Researcher: The binder covers a surface of helices and loops, mixing hydrophobic and polar side chains, on a glutaredoxin domain-containing protein from Bacillota.

The target is: MEKKVVVYSSESCMYCKQAKEFLKENNIPYVEKNVSTDMEARKELMAKGHMGVPVIYVDDVEMVGFDKPKLKELLGL

The starting antibody Fv is: VH: QVQLQQSGAELVKPGASVKISCKASGVTVTRYLMNWVKQRPGKGLEWIGQIDTEDGDTNYNGKFKGKATLTADKSSSTAYMQLSSLSSEDSAVYFCARDVSPNGNNGAAYWGQGTSVTVSS VL: DIQMTQTTSSLSASLGDRVTISCRASQDLLFFLNWYQQKPDGTVKLLIYYILKLHSGVPSRFSGSGSGTDYSLTISNLEQEDIATYFCQQIMYDPPTFGGGTKLEIK

Modeller: Every structure and binding effect here is a computational prediction, not a measurement. Numbering is sequential along each chain. Binder residues are marked heavy or light, and the rest are the target's.

Researcher: So if I introduce heavy p.Asn103Asp, heavy p.Ala108Met and light p.Met92Leu, does binding go down?

Modeller: Yes, it is predicted to drop. Heavy 103 leaves Gly65 and Phe66, and heavy Pro102 loses its backbone hydrogen bond to Tyr15. Light Leu92 keeps its backbone bonds and adds Val35, while heavy 108 stays off the target, so heavy Asp103 is the likeliest cause.

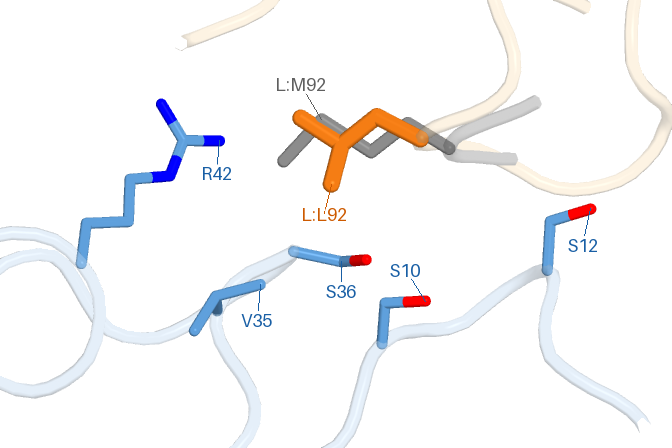
Light p.Met92Leu, with the old side chain gray, the new one orange, and target residues including Ser12, Val35 and Ser36 blue. Here and below, any dashes link polar atoms that lie close in one sampled model; the description keeps to bonds found in a majority of the models.

Researcher: Is heavy p.Asn103His with light p.Tyr93Pro an improvement over the running best?

Modeller: No, it's a large predicted step backward. The original residues hydrogen-bond to the backbones of Phe66 and Ser36, respectively. The mutant can't be placed reliably, so its contacts are unknown.

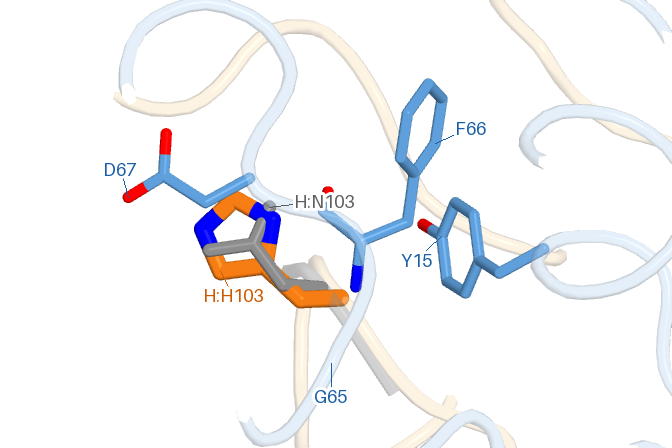
Heavy p.Asn103His with target Tyr15, Gly65 and Phe66.

Researcher: Is light p.Asp28Lys better, worse or the same?

Modeller: Worse, as modelled. The aspartate forms a salt bridge with Arg42, whereas lysine finds no stable partner. This lone change suggests that negative charge suits the spot.

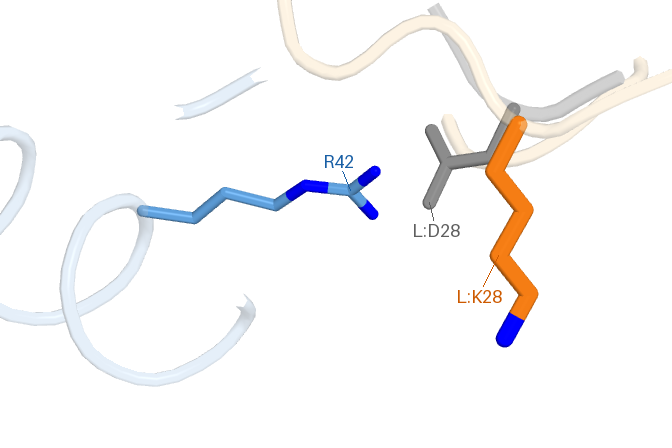
Light p.Asp28Lys with target Arg42.

Researcher: With heavy p.Asn105Ser, light p.Phe31Trp and light p.Phe32Trp, does binding go down?

Modeller: Yes, predicted binding drops. Heavy 105 gives up contact with Cys13 and hydrogen bonds to Ser12 and Val53. The tryptophans cover much the same hydrophobic surface as before, adding a bond to the Met51 backbone. Either their bulk or the serine could be responsible.

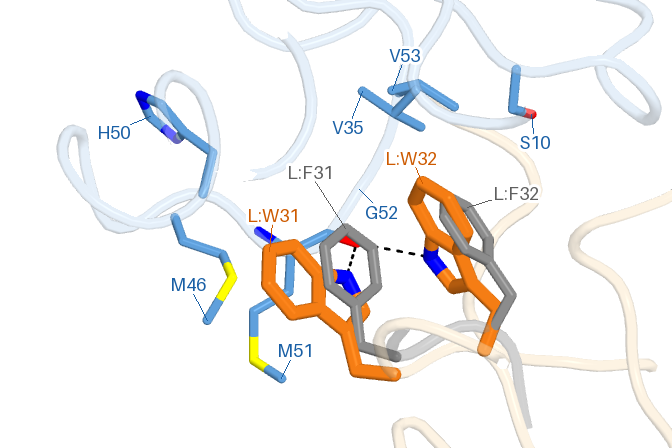
Light p.Phe31Trp and p.Phe32Trp with target Val35, Met46, Met51 and Val53.

Researcher: Does heavy p.Asn103Gly with light p.Pro96Trp improve on the running best?

Modeller: Yes, it's a predicted improvement, and both carry forward. Light Trp96 hydrogen-bonds to Ser12, which proline only grazes, and heavy Gly103 keeps the Phe66 backbone bond without a side chain. Tryptophan's ring NH may supply the gain, though neither mutation is tested alone.

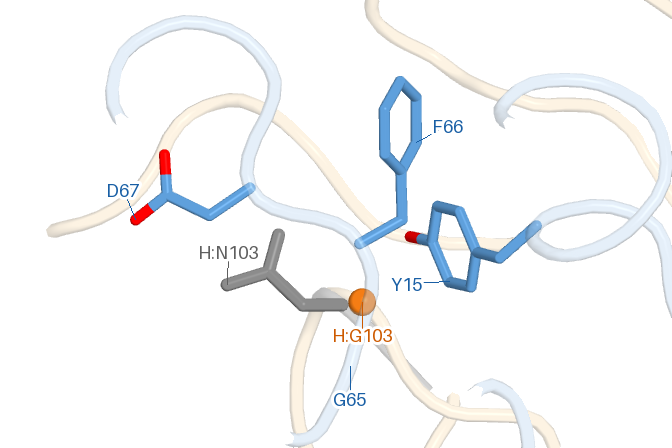
Heavy p.Asn103Gly with target Gly65 and Phe66.

Researcher: How do heavy p.Asp57Glu, light p.Phe32Met and light p.Tyr50Ile together compare with that?

Modeller: Far worse, in the prediction. Beforehand, heavy Asp57 lies against Met14, light Phe32 against Ser10, Val35 and Val53, and light Tyr50 against Met51 and Gly52. Losing the flat rings may matter, but there is no trustworthy mutant structure to check.

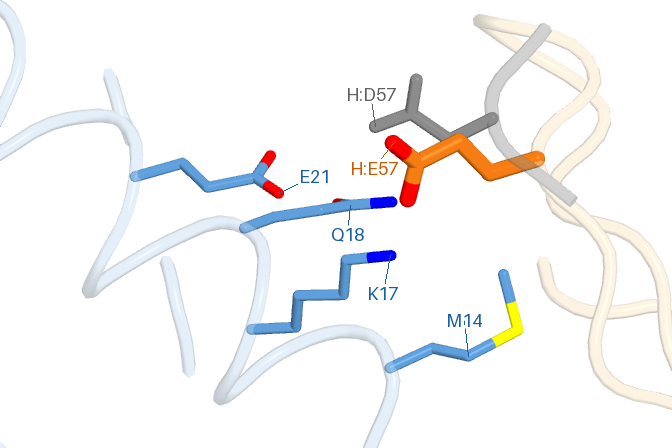
Heavy p.Asp57Glu with target Met14, Gln18 and Glu21.

Researcher: If I introduce heavy p.Asp99Leu, heavy p.Gly103Arg and light p.Leu52Val, does binding fall?

Modeller: Yes, it is expected to. Heavy Arg103 trades the Phe66 backbone bond for a salt bridge with Asp67. Heavy 99 loses its faint touch on Tyr15, and light 52 lets go of Met51. The new charge pair apparently doesn't compensate.

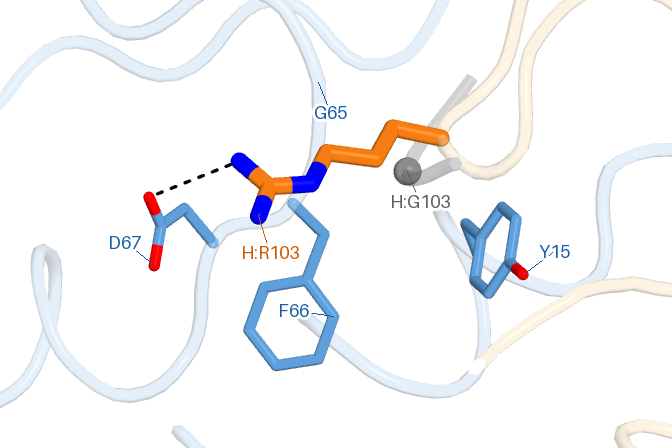
Heavy p.Gly103Arg with target Phe66 and Asp67.

Researcher: Is the mutant with heavy p.Asn105Pro, light p.Leu30Phe and light p.Ile91Thr an improvement?

Modeller: Yes, a computed improvement, and it becomes the running best. Light Phe30 meets Val35, Arg42 and Met46 as leucine does, perhaps filling that patch more fully. Heavy 105 loses its contacts, but heavy Asn106 takes over bonding to the Ser12 backbone, and heavy Asp99 and Gly103 engage Tyr15, so proline may reshape the loop. Light 91 still only brushes Ser12.

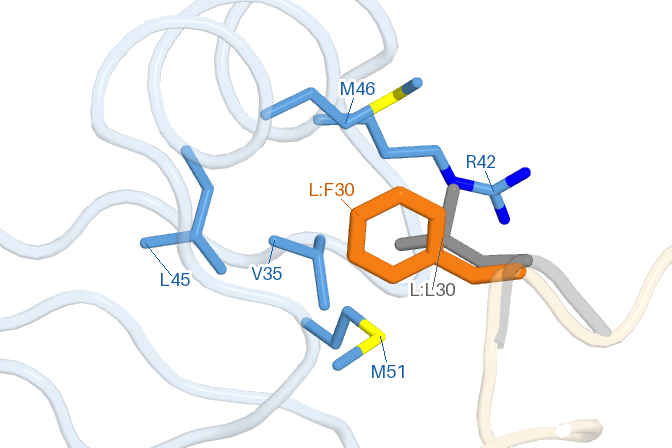
Light p.Leu30Phe with target Val35, Arg42 and Met46.

Researcher: Is heavy p.Leu33Tyr with light p.Phe32Lys better, worse or the same?

Modeller: Far worse, as predicted. Light Lys32 bonds to the Val53 backbone but loses the ring's packing against Ser10, Val35, Gly52 and Val53. Heavy 33 exchanges Met14 for Gln18, and the whole binder shifts. A charge probably sits poorly among those valines, although tyrosine's bulk may contribute.

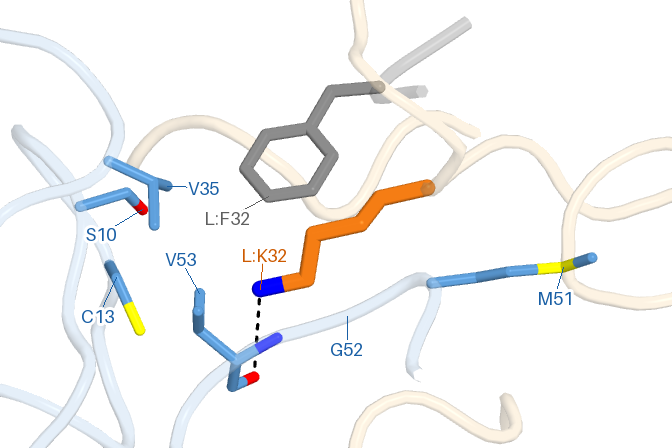
Light p.Phe32Lys with target Ser10, Val35 and Val53.

Researcher: Does binding go down with heavy p.Leu33Val and heavy p.Pro102Glu?

Modeller: Yes, modelled binding drops. The shorter heavy Val33 still reaches Met14 and Tyr15, but both it and heavy Gly103 lose backbone bonds to Tyr15. Heavy 102 hardly meets Tyr15 either way, though removing proline could loosen the loop.

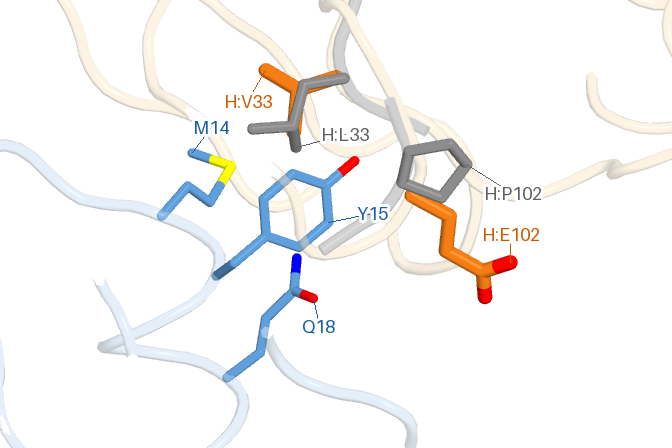
Heavy p.Leu33Val and p.Pro102Glu with target Met14, Tyr15 and Gln18.

Researcher: Is light p.Phe30Glu with light p.Lys53Ile an improvement?

Modeller: No, predicted binding is much weaker. Light Glu30 gains a salt bridge to Arg42 while light Asp28 loses its own. Light 30 also abandons Val35 and Met46, and light 53 largely withdraws from Met51. Hydrophobic contact seems to be spent merely to give Arg42 a different partner.

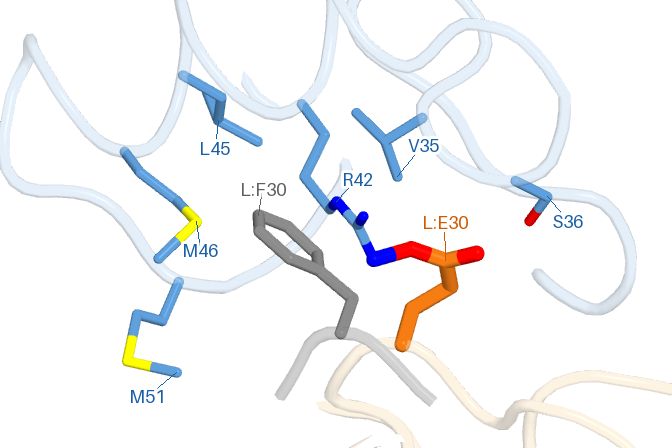
Light p.Phe30Glu with target Val35, Arg42 and Met46.

Researcher: Where does heavy p.Asp55Ser with light p.Asp94Gln stand against the running best?

Modeller: It's computed to be worse. Both remove a negative charge near a target glutamate, Glu21 and Glu11 respectively. But light 94 loses its hydrogen bonds to Glu11 and Ser12, which may outweigh any relief from repulsion.

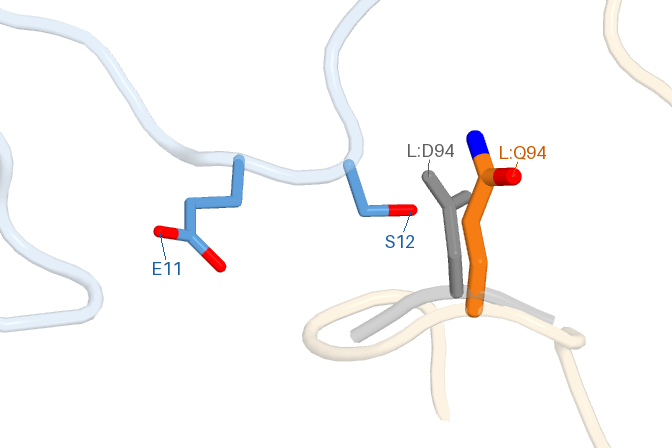
Light p.Asp94Gln with target Glu11 and Ser12.

Researcher: So if I introduce light p.Tyr50Met, does binding go down?

Modeller: Yes, the prediction falls. Methionine keeps contact with Met51 but not Gly52, and heavy-chain contacts with Tyr15 and Phe66 slip too. A flat ring probably covers the exposed glycine backbone better than a flexible chain.

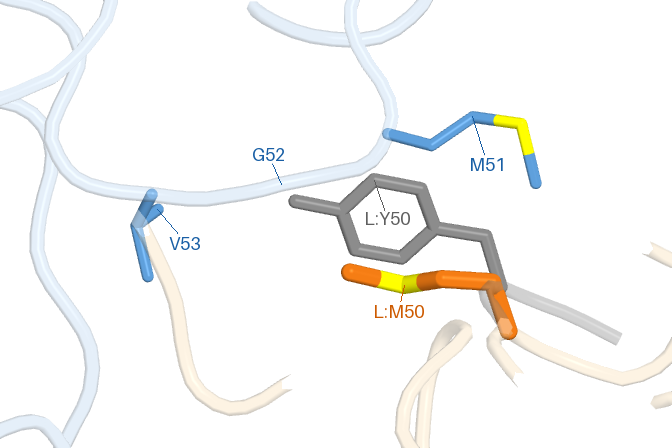
Light p.Tyr50Met with target Met51 and Gly52.

Researcher: Does heavy p.Thr53Leu with heavy p.Gly103Glu improve things?

Modeller: No, it's predicted to be on par, so neither is kept. Heavy 53 stays clear of the target. Heavy 103 swaps backbone bonds to Tyr15 and Phe66 for contact with Val64, possibly an even trade.

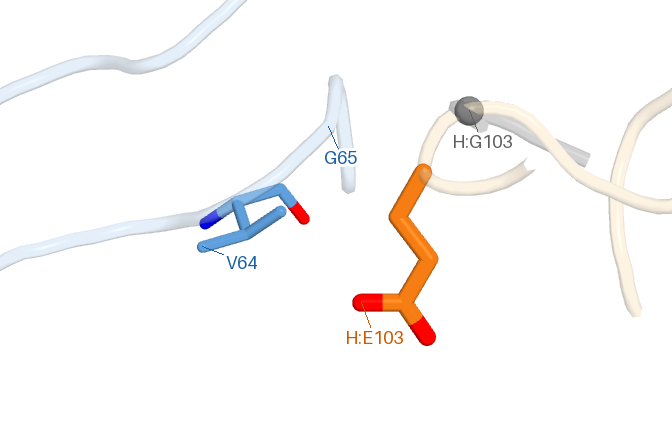
Heavy p.Gly103Glu with target Val64 and Gly65, the old binder overlaid on the new pose.

Researcher: Are heavy p.Tyr32Val, light p.Phe31Leu and light p.Asp94Thr together better, worse or the same?

Modeller: Far worse, as modelled. Heavy 32 still skims Tyr15, and light 31 still rests on Met46 and Met51. The clearest loss is light 94's hydrogen bonding to Glu11 and Ser12, but new bonds form elsewhere, so the contacts don't fully explain such a large drop.

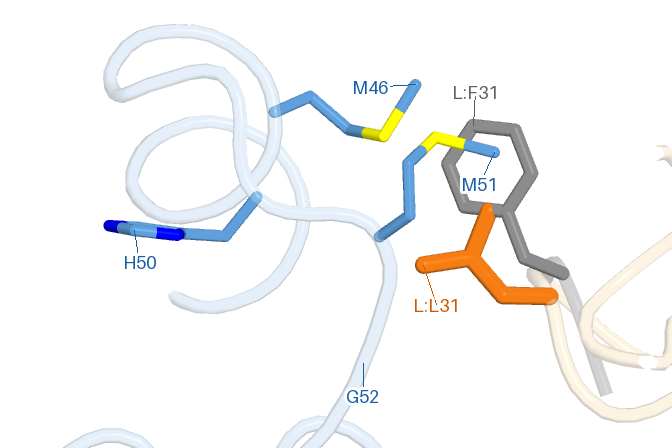
Light p.Phe31Leu with target Met46 and Met51.

Researcher: If I introduce heavy p.Ser101Gly, does binding go down?

Modeller: No, predicted binding goes up, and the mutation is kept. Either residue only grazes Tyr15. Elsewhere, heavy Pro102 settles against Tyr15, heavy Asp57 bonds to Gln18 and light Tyr93 to Ser36, while heavy Gly103 loses its backbone bonds. Glycine's flexibility may let the loop sit more comfortably.

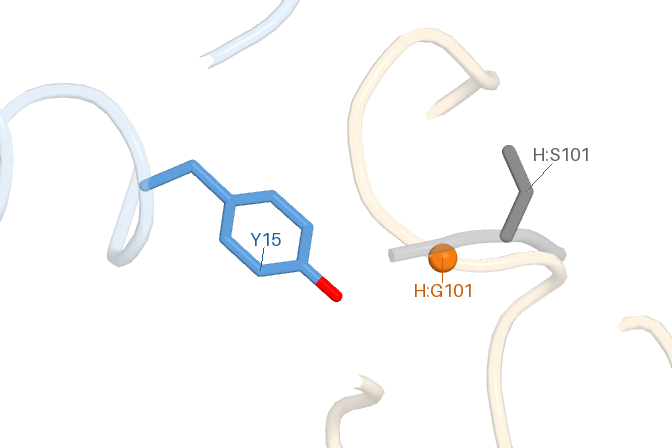
Heavy p.Ser101Gly with target Tyr15.

Researcher: Is heavy p.Asp55Glu an improvement over the running best?

Modeller: No, it's computed to be level and isn't kept. Both acids just brush Gln18, so the extra length appears to matter little at this edge.

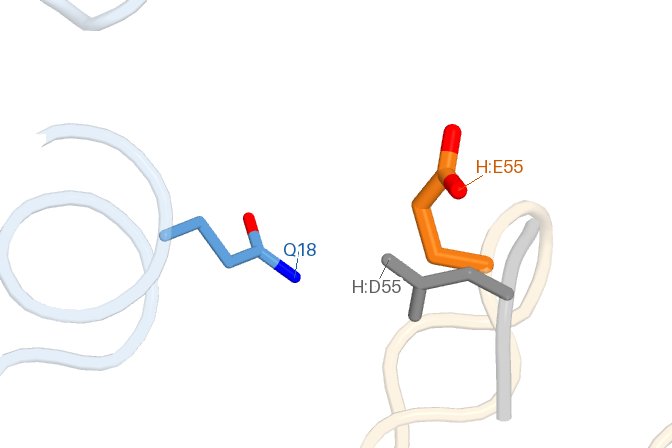
Heavy p.Asp55Glu with target Gln18.

Researcher: Is heavy p.Gly101Met with light p.Asp94Ser better, worse or the same?

Modeller: Far worse, by prediction. Light 94 loses its bonds to Glu11 and Ser12. Heavy Met101 remains marginal to Tyr15, heavy Pro102 comes away from that residue, and heavy Asp57 trades Met14 and Gln18 for a salt bridge with Lys17. Both mutations could contribute.

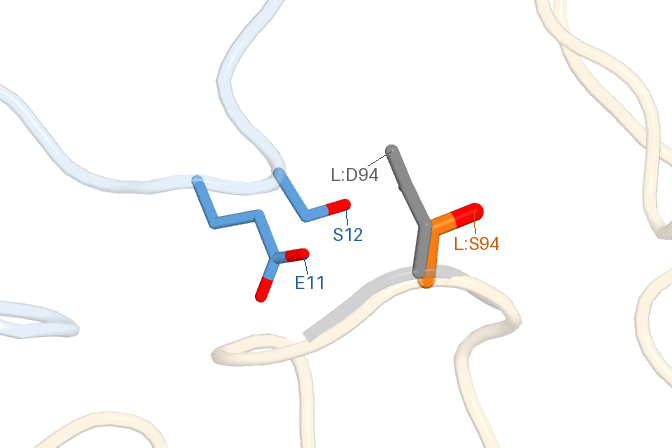
Light p.Asp94Ser with target Glu11 and Ser12.

Researcher: Which design is best overall?

Modeller: The one carrying heavy p.Ser101Gly, p.Asn103Gly and p.Asn105Pro with light p.Leu30Phe, p.Ile91Thr and p.Pro96Trp. It is predicted to bind far better than the start, with a confidently modelled interface.

Its sequence is: VH: QVQLQQSGAELVKPGASVKISCKASGVTVTRYLMNWVKQRPGKGLEWIGQIDTEDGDTNYNGKFKGKATLTADKSSSTAYMQLSSLSSEDSAVYFCARDVGPGGPNGAAYWGQGTSVTVSS VL: DIQMTQTTSSLSASLGDRVTISCRASQDLFFFLNWYQQKPDGTVKLLIYYILKLHSGVPSRFSGSGSGTDYSLTISNLEQEDIATYFCQQTMYDPWTFGGGTKLEIK

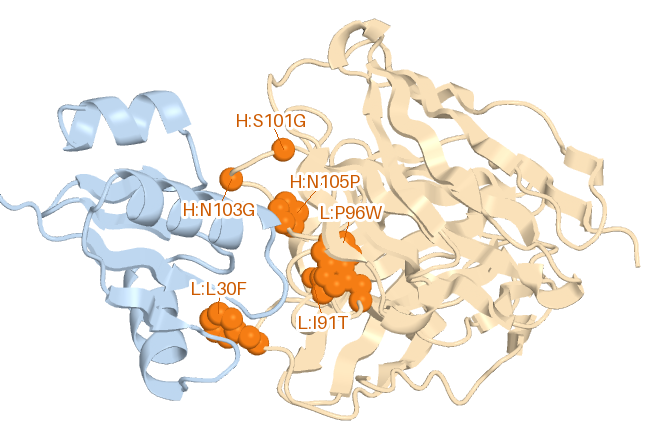
The whole final complex, with the target pale blue, the binder pale orange and side chains that differ from the start as orange spheres.

Researcher: What does this target want from a binder?

Modeller: The predictions favor aromatic rings at light 30, 31, 32 and 50, over the patch formed by Val35, Met46, Met51, Gly52 and Val53, with light Asp28 pairing with Arg42. Around Ser12 they favor hydrogen-bonding partners: light Asp94, light Trp96 and heavy Asn106. Heavy Leu33 covers Met14 and Tyr15, heavy Asp52 and Asp57 bond to Gln18, and a loop rich in glycine and proline brings heavy Asp99 and Pro102 against Tyr15.

They argue against lysine at light 28, charges at light 30 or 32, and replacing light Asp94 or Tyr50. A new salt bridge is no guarantee of a gain when existing packing or hydrogen bonds are lost. The preferences for light Asp28, light Tyr50 and heavy Gly101 rest on single mutations, while the others are inferred from combined changes and modelled contacts.